Fitting an antibody to a YceI family protein

This site on a YceI family protein from Burkholderiales posed a mixed chemical problem. Methionines, valines and aromatic rings offered nonpolar surface, but they lay among acidic side chains and polar groups that are costly to bury without a partner. The structures and binding effects described here came from calculation, not experiment.

Target sequence: MSRSALSLALAATVAATAANAQTVVRDGSEIAFTTRQMGVPVDGRFTQWQAQMRFDPKNPATGSVSFTIDTGSASFGASETDAEVKKPEWFYVVKFPRASFTSTGIQATGPGRYAVAGQLTIKGKAQPLTVPVQLAGDTASGSFAIKRLAFDIGSGDWADTSMVADEVQVRFKLKLAGLPK

Starting antibody Fv: VH: QVQLVQSGAEVKKPGASVKVSCKASGYTSTNYLFHWVRQAPGQGLEWMGTIIVKSGATNYAQKFQGRVSMTRDTSTSTVYMELSSLRYEDTAVYYCARVEYLYDKSTKTSYLSESDYWGQGTLVTVSS VL: QSVLTQPASVSGSPGQSITISCTGTSSDFGPNAEVSWYQQHPGKAPKLMIYENSKRPSGVSSRFSGSKSGNTASLTISGLQAEDEADYYCFSIMLFPFGVFGGGTKLTVL

Predicted complex (target, then binder):
């Protein structure tokens, strides 16, 4: 009888620690980017991705963020372009179906503002990155730049940055559920 | 004055290949790209692909992936389009079109110029 | 396989203005797509009339103008003349150097 009561108390303790996880609400969320080809901005987005987050605004350093992006879900609104970016010169989706971001630290930088440090891995290349994030209500948003050639995106004959710019602007908007009050 | 002179008309059997050439006169740099465009009898223009002369980079319309190859020879100012596994519906006039791009050092970006020149067209007839 | 829709034909009388539309079938033809317009007389190679949505090459009459709003591009020919009777094609590049032509529009001058 006493051993059963102790087991229930341990189960309750474990359940309480799981309440800090957040869920991304897909409706109202996006991960998009802008590349430039010969000075012309070209917008793309990823339509398939997953996020895992634990975040407490009162204790941001205890949090974690992990993203997994299906590289084959890159969409430019044109079927031939969408097929091209799957090729070895670009995302090489057959070999590298996923890109990822894994946080290494979260720091408050002001009211509703955070810096999320981590590793961005695309096409098997890992680069350190710190992402500025604004949290307003239930929405986390921000933007950052990457250099595509650091990830071998557009390699070989496509490495000419005068034709396709090295800098890619990434922007995100994530609607969250389960934020602490 | 820039002229693009294409190779002469060809008659081919189904299953064969054809290689059309496009030679630029007055060609003094490599800052060009070439489109290959075809037009079946009584039909509209169809983009087949593009080659960037400087790098050799190519992109092909998905319809032609695996059957088309575009190459260049900068020493002779010539670009080539080869279409393999020919079918009756490949009967068309094949055009090359050259577009110049310019490098802007201040932005470190290349831009397309207004310069757009077309070859005279090459009739390829696929018949038994 | 054109994702760009043009009317099959348009007509006008000398001196009138006409407009030829080029509409993307979905988000495939977005606000960043740059449109060119080509004129083709029977038996001739196409000639560039408009590039970068609205720019005219040197030597093209100011009677030709282009615009683009959302997923629709337009070629306008003012002061219509008999020699304007030709086929007209829109051409678009989404990510360099991929392109697509519209189906073409036959312009008849009555």
């Amino acid at each position: 009888m006493s051993r059963s009561a102790l087991s229930l108390a341990l189960a309750a303790t474990v359940a309480a620690t799981a309440a800090n996880a957040q869920t991304v609400v897909r409706d109202g969320s996006e991960i998009a980017f802008t590349t430039r080809q010969m000075g012309v901005p070209v917008d793309g987005r990823f339509t398939q991705w997953q996020a895992q987050m634990r975040f407490d605004p009162k204790n941001p350093a205890t949090g974690s963020v992990s993203f997994t992006i299906d590289t084959g879900s890159a969409s430019f609104g044109a079927s031939e372009t969408d097929a091209e970016v799957k090729k070895p010169e670009w995302f090489y989706v057959v070999k590298f179906p996923r890109a990822s971001f894994t946080s290494t630290g979260i720091q408050a930088t002001g009211p509703g503002r955070y810096a999320v440090a981590g590793q961005l891995t695309i096409k098997g290349k890992a680069q350190p990155l710190t992402v500025p994030v604004q949290l307003a209500g239930d929405t986390a948003s921000g933007s950052f730049a990457i250099k595509r050639l650091a990830f071998d995106i557009g390699s070989g004959d496509w490495a000419d940055t005068s034709m396709v710019a090295d800098e890619v602007q990434v922007r995100f908007k994530l609607k969250l559920a389960g934020l602490p009050k | 004055q820039v002229q693009l002179v294409q190779s002469g008309a060809e008659v081919k059997k189904p299953g064969a290949s054809v290689k059309v050439s496009c030679k630029a006169s007055g060609y003094t740099s490599t800052n060009y790209l070439f489109h290959w465009v075809r037009q079946a009898p009584g039909q509209g223009l169809e983009w087949m692909g593009t080659i960037i002369v400087k790098s050799g980079a190519t992109n092909y319309a998905q319809k032609f992936q695996g059957r088309v190859s575009m190459t260049r020879d900068t020493s002779t100012s010539t670009v080539y389009m080869e279409l393999s596994s020919l079918r009756y519906e490949d009967t068309a006039v094949y055009y090359c079109a050259r577009v110049e791009y310019l490098y802007d050092k201040s932005t470190k970006t290349s831009y397309l110029s207004e310069s757009d020149y077309w070859g005279q067209g090459t009739l390829v007839t696929v018949s038994s | 396989q054109s994702v760009l829709t043009q009317p099959a034909s348009v007509s006008g009388s000398p001196g009138q203005s006409i407009t030829i539309s080029c509409t993307g079938t979905s988000s495939d033809f977005g606000p960043n797509a740059e449109v060119s317009w080509y004129q083709q007389h029977p038996g001739k190679a196409p000639k560039l009339m408009i590039y970068e949505n609205s720019k005219r090459p040197s030597g093209v009459s100011s009677r030709f103008s282009g615009s683009k709003s959302g997923n629709t591009a337009s070629l306008t020919i003012s002061g219509l003349q008999a020699e304007d009777e030709a086929d007209y094609y829109c051409f678009s590049i989404m990510l360099f150097p991929f392109g697509v032509f519209g189906g073409g529009t036959k312009l008849t001058v009555l």

Numbering runs sequentially along each chain. Antibody residues are marked heavy or light, and all others belong to the target.

The first candidate changed heavy Tyr103 to Arg and light Asp28 to Asn, and was predicted to bind worse than the starting design. In CDR-H3, the arginine lay against Ser162 as the tyrosine had. In CDR-L1, the asparagine lost the aspartate's backbone hydrogen bond to Gly77. That loss may have mattered, but neither mutation was tested alone.

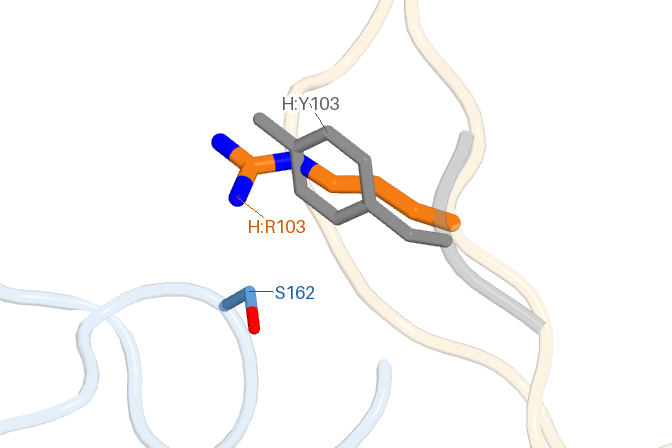
Heavy Tyr103 to Arg beside Ser162, with the old side chain gray, the new one orange and target residues blue. Each close-up shows one of several predicted models, with close polar atoms joined by dashes; the text goes by what most predictions agree on, which may be fewer bonds.

Changing heavy Ser55 to Lys and light Phe98 to Gly also weakened predicted binding. The CDR-H2 lysine reached beyond Asp157 to Asp160 and Met163. Glycine, however, removed the CDR-L3 ring that had rested on helical residues Glu80, Thr81 and Glu84, and the antibody shifted. The lost packing plausibly outweighed any benefit from a positive charge near the aspartates.

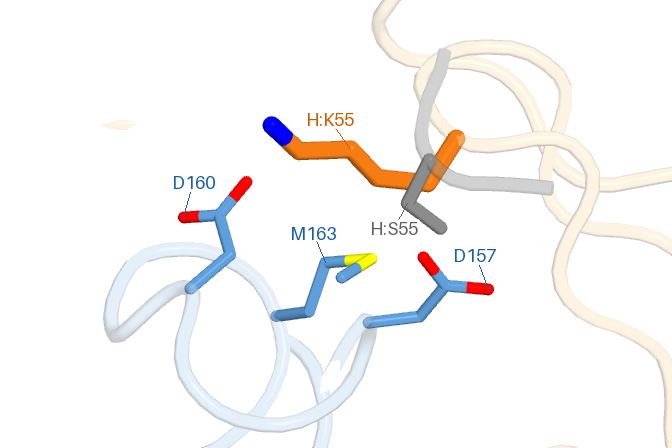
Heavy Ser55 to Lys, with target Asp157, Asp160 and Met163.

Heavy Ser110 to Tyr was expected to reduce affinity greatly. This CDR-H3 serine had formed both backbone and side-chain hydrogen bonds with Ser162. Tyrosine gave these up for a backbone bond to Gly39, while nearby heavy Tyr103 and Thr109 lost their contacts. The ring was probably too bulky for the loop's original fit.

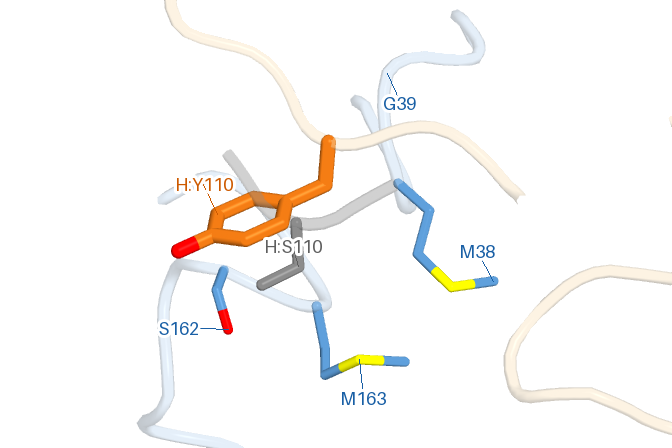
Heavy Ser110 to Tyr, with target Met38, Gly39, Ser162 and Met163.

A candidate combining heavy Thr58 to Lys with heavy Tyr111 to Leu was predicted to bind worse. Heavy position 58 only grazed Trp158 in either form. The CDR-H3 tyrosine had covered Met38 and Gly39, whereas leucine reached only Gly39, and heavy Thr109 also left Met38. Uncovering this methionine may have cost hydrophobic contact.

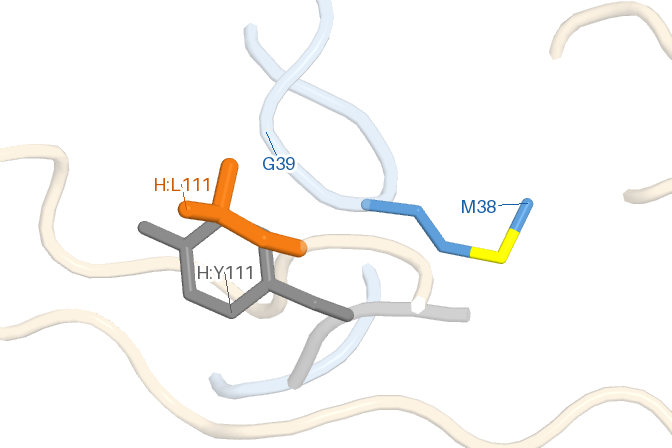
Heavy Tyr111 to Leu, with target Met38 and Gly39.

With heavy Gly56 to Arg and heavy Ser110 to Arg, predicted binding was weaker. The CDR-H2 arginine formed a salt bridge with Asp157, which glycine had hardly reached. The other arginine still hydrogen-bonded to Ser162, but the backbone-to-backbone bond disappeared, as did the contact from heavy Tyr103. A larger residue again seemed to unsettle CDR-H3.

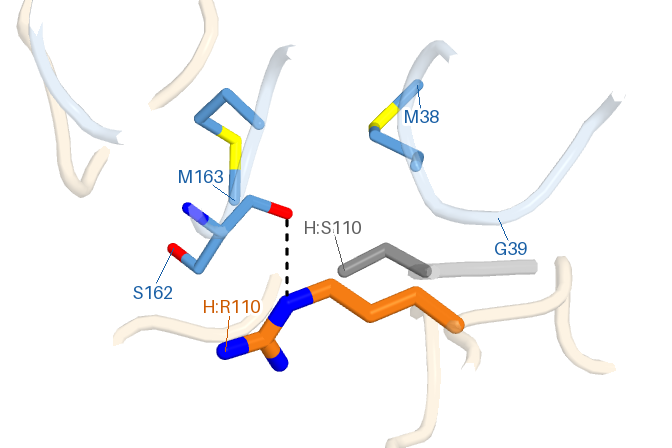
Heavy Ser110 to Arg, with the old binder laid onto the new pose, near target Met38, Gly39, Ser162 and Met163.

Mutating light Glu34 to Phe and light Leu95 to Asn was expected to reduce affinity. The phenylalanine lost the glutamate's contact with Val40. In CDR-L3, leucine had packed against Gln37, Val42 and Thr81, but asparagine kept only Thr81, to which it hydrogen-bonded. The polar bond may have been poor compensation for nonpolar packing.

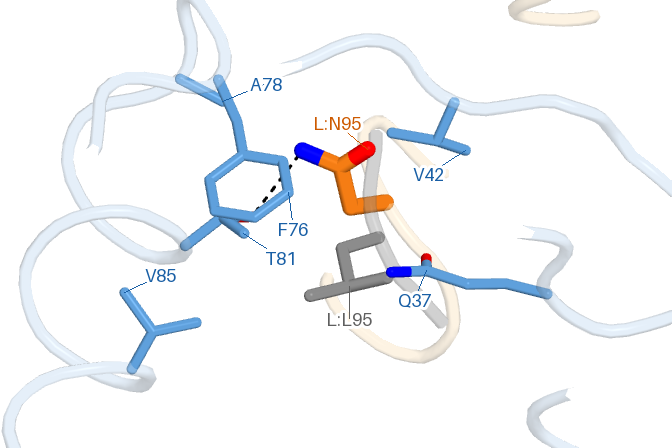
Light Leu95 to Asn, with target Gln37, Val42, Phe76, Ala78, Thr81 and Val85.

The candidate carrying light Met94 to Leu and light Leu95 to Phe was predicted to bind better. Light position 94 lost its contact with Ala78. The phenylalanine kept the old leucine's partners and added Phe76 and Val85, suggesting that it filled a hydrophobic pocket more completely, although its effect was not isolated. Both mutations were kept in the best design so far.

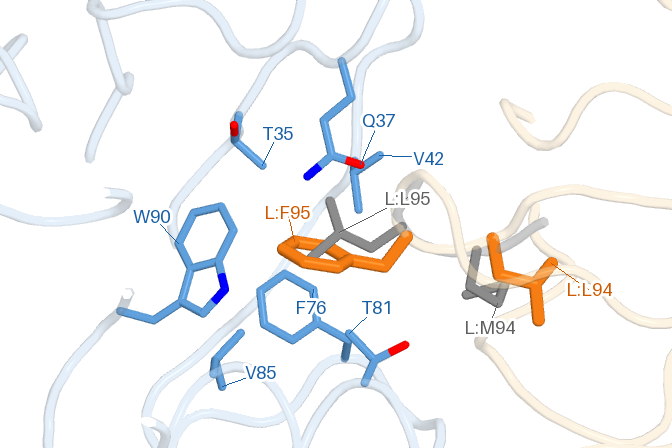
Light Leu95 to Phe and Met94 to Leu, with target Thr35, Gln37, Val42, Phe76, Thr81, Val85 and Trp90.

On this background, heavy Gly56 to Asn left predicted binding essentially unchanged. Like glycine, asparagine only brushed Asp157, and the mutation was not retained.

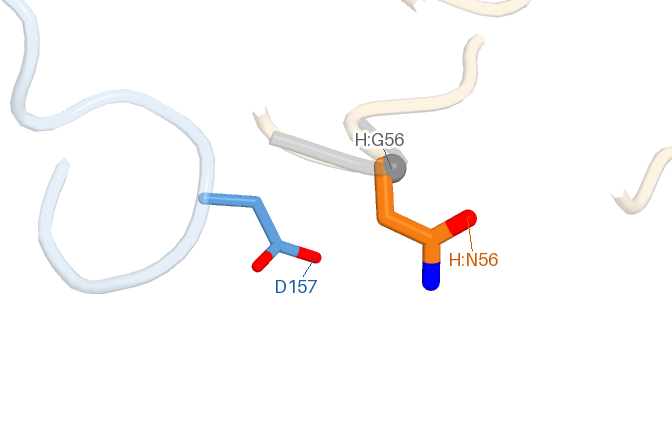
Heavy Gly56 to Asn beside target Asp157.

Heavy Asn59 to Asp was likewise expected to have little effect on affinity. The CDR-H2 asparagine had hydrogen-bonded to Glu84 and touched Trp158. Aspartate lost both interactions and placed a negative charge near Glu84, so the contacts did not explain why it was tolerated. It was also set aside.

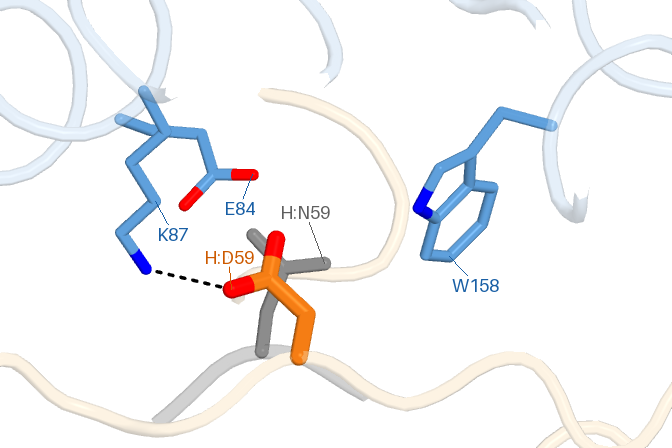
Heavy Asn59 to Asp, with target Glu84, Lys87 and Trp158.

Heavy Ser110 to Gln, together with light Ser26 to Asp, gave much weaker predicted binding. Light position 26 stayed at the fringe, near Gly77. Glutamine preserved the hydrogen bonds to Ser162 and added contacts with Met38, Gly39 and Met163. However, heavy Thr109 and Tyr111 lost Met38, and the latter also lost Gly39. As with tyrosine and arginine, the larger side chain may have gained its place at its neighbors' expense.

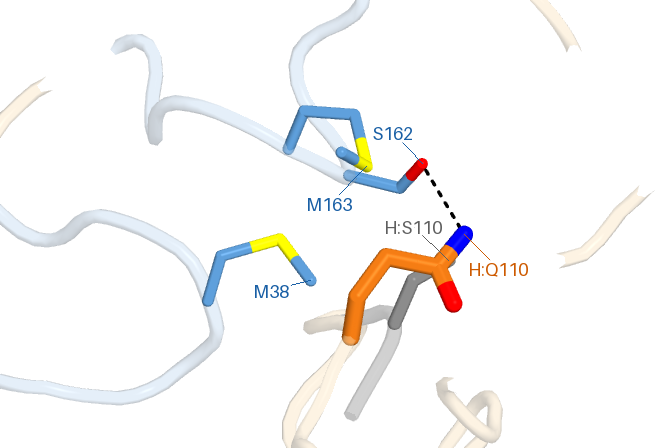
Heavy Ser110 to Gln, with target Met38, Ser162 and Met163.

A candidate with heavy Asn59 to Thr and light Phe96 to Ser was predicted to bind far worse. The CDR-L3 phenylalanine had packed against Gln37, Met38, Trp158 and Met163, and its backbone had bonded to Gln37. Serine made no lasting contact, and the antibody adopted a different pose, with the threonine against Val40 instead of Glu84 and Trp158. Losing a hydrophobic anchor was a plausible cause.

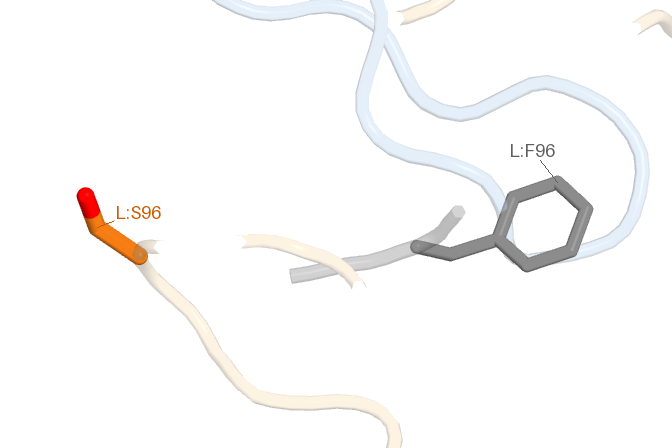
Light Phe96 to Ser, with the old binder laid onto the new pose and no target residue close enough to draw.

Pairing heavy Gly56 to Asn with light Phe96 to Val was expected to enhance affinity. The asparagine again hardly touched Asp157 and had been neutral alone, which pointed to the valine. Valine kept Trp158 but exchanged the ring's other partners for Glu84 and Trp90. Light Leu94 now made a backbone bond to Gln37, while light Phe95 traded Val85 for Thr35 and gained a backbone bond to Thr81. A compact nonpolar residue apparently let the loop resettle while supplying packing that serine could not. This became the best design so far.

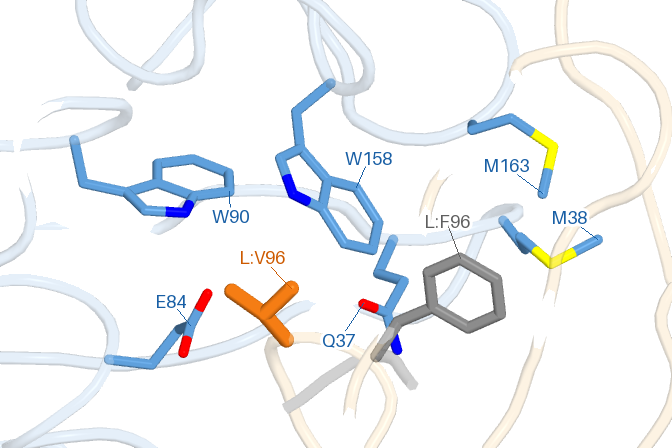
Light Phe96 to Val, with target Gln37, Met38, Glu84, Trp90, Trp158 and Met163.

Changing heavy Leu33 to Ile in CDR-H1 produced about the same predicted binding. Isoleucine packed against Met38, which leucine had only skimmed, but several heavy residues already covered that methionine, perhaps leaving little to gain. Leucine was kept.

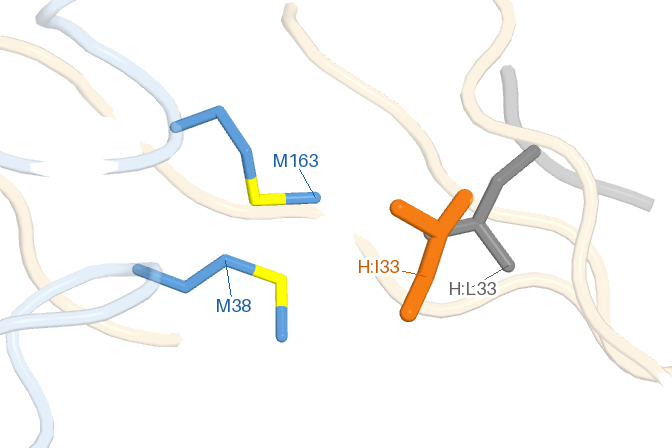
Heavy Leu33 to Ile, with target Met38 and Met163.

Light Pro97 to Phe made predicted binding stronger. Proline had touched Gln37 and Trp158. Phenylalanine added Met38 and Met163, apparently filling the space vacated by light Phe96. Its backbone and that of light Val96 also hydrogen-bonded to Gln37, possibly helped by the removal of proline, which restricts the chain and lacks an amide hydrogen. Heavy Ile52 lost contact with Trp158, but the mutation was kept.

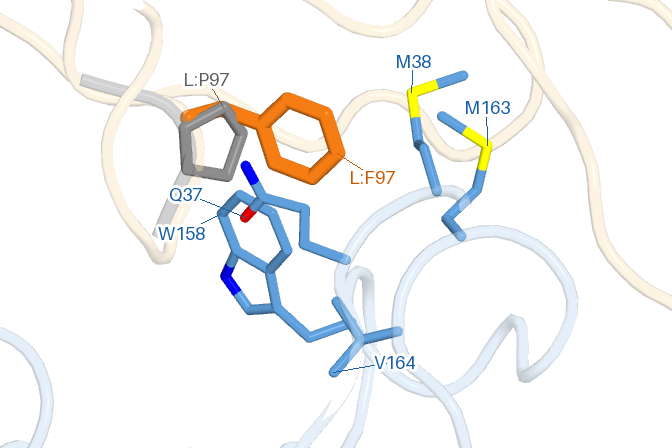
Light Pro97 to Phe, with target Gln37, Met38, Trp158, Met163 and Val164.

The best design overall thus carried heavy Asn56 and light Leu94, Phe95, Val96 and Phe97. It was predicted to bind far better than the starting antibody, with a confidently modelled interface.

Final antibody Fv: VH: QVQLVQSGAEVKKPGASVKVSCKASGYTSTNYLFHWVRQAPGQGLEWMGTIIVKSNATNYAQKFQGRVSMTRDTSTSTVYMELSSLRYEDTAVYYCARVEYLYDKSTKTSYLSESDYWGQGTLVTVSS VL: QSVLTQPASVSGSPGQSITISCTGTSSDFGPNAEVSWYQQHPGKAPKLMIYENSKRPSGVSSRFSGSKSGNTASLTISGLQAEDEADYYCFSILFVFFGVFGGGTKLTVL

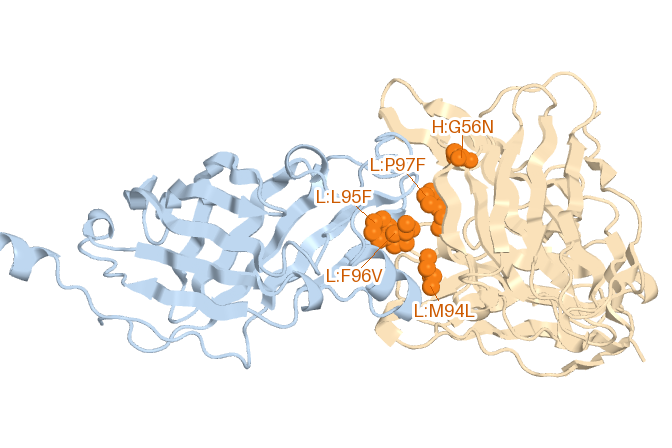
The final complex, with the target pale blue, the binder pale orange and side chains that differ from the start as orange spheres.

For this target, the predictions favored a hydrophobic CDR-L3 with its backbone bonded to Gln37. They favored an aromatic ring at light 95 against Val42, Phe76 and Trp90, a compact nonpolar residue at light 96 beside Trp90 and Trp158, and another ring at light 97 against Met38, Trp158 and Met163. Light Phe98 against the helix, heavy Tyr111 over Met38 and the small heavy Ser110 bonded to Ser162 all appeared worth preserving. The changes to avoid, though mostly tested in pairs, were enlarging heavy 110, placing small polar residues at light 95 or 96, and removing the rings at light 98 or heavy 111. Positive charge near Asp157 did not rescue either candidate that introduced it, and the predicted gains accompanied closer nonpolar fit and backbone hydrogen bonding.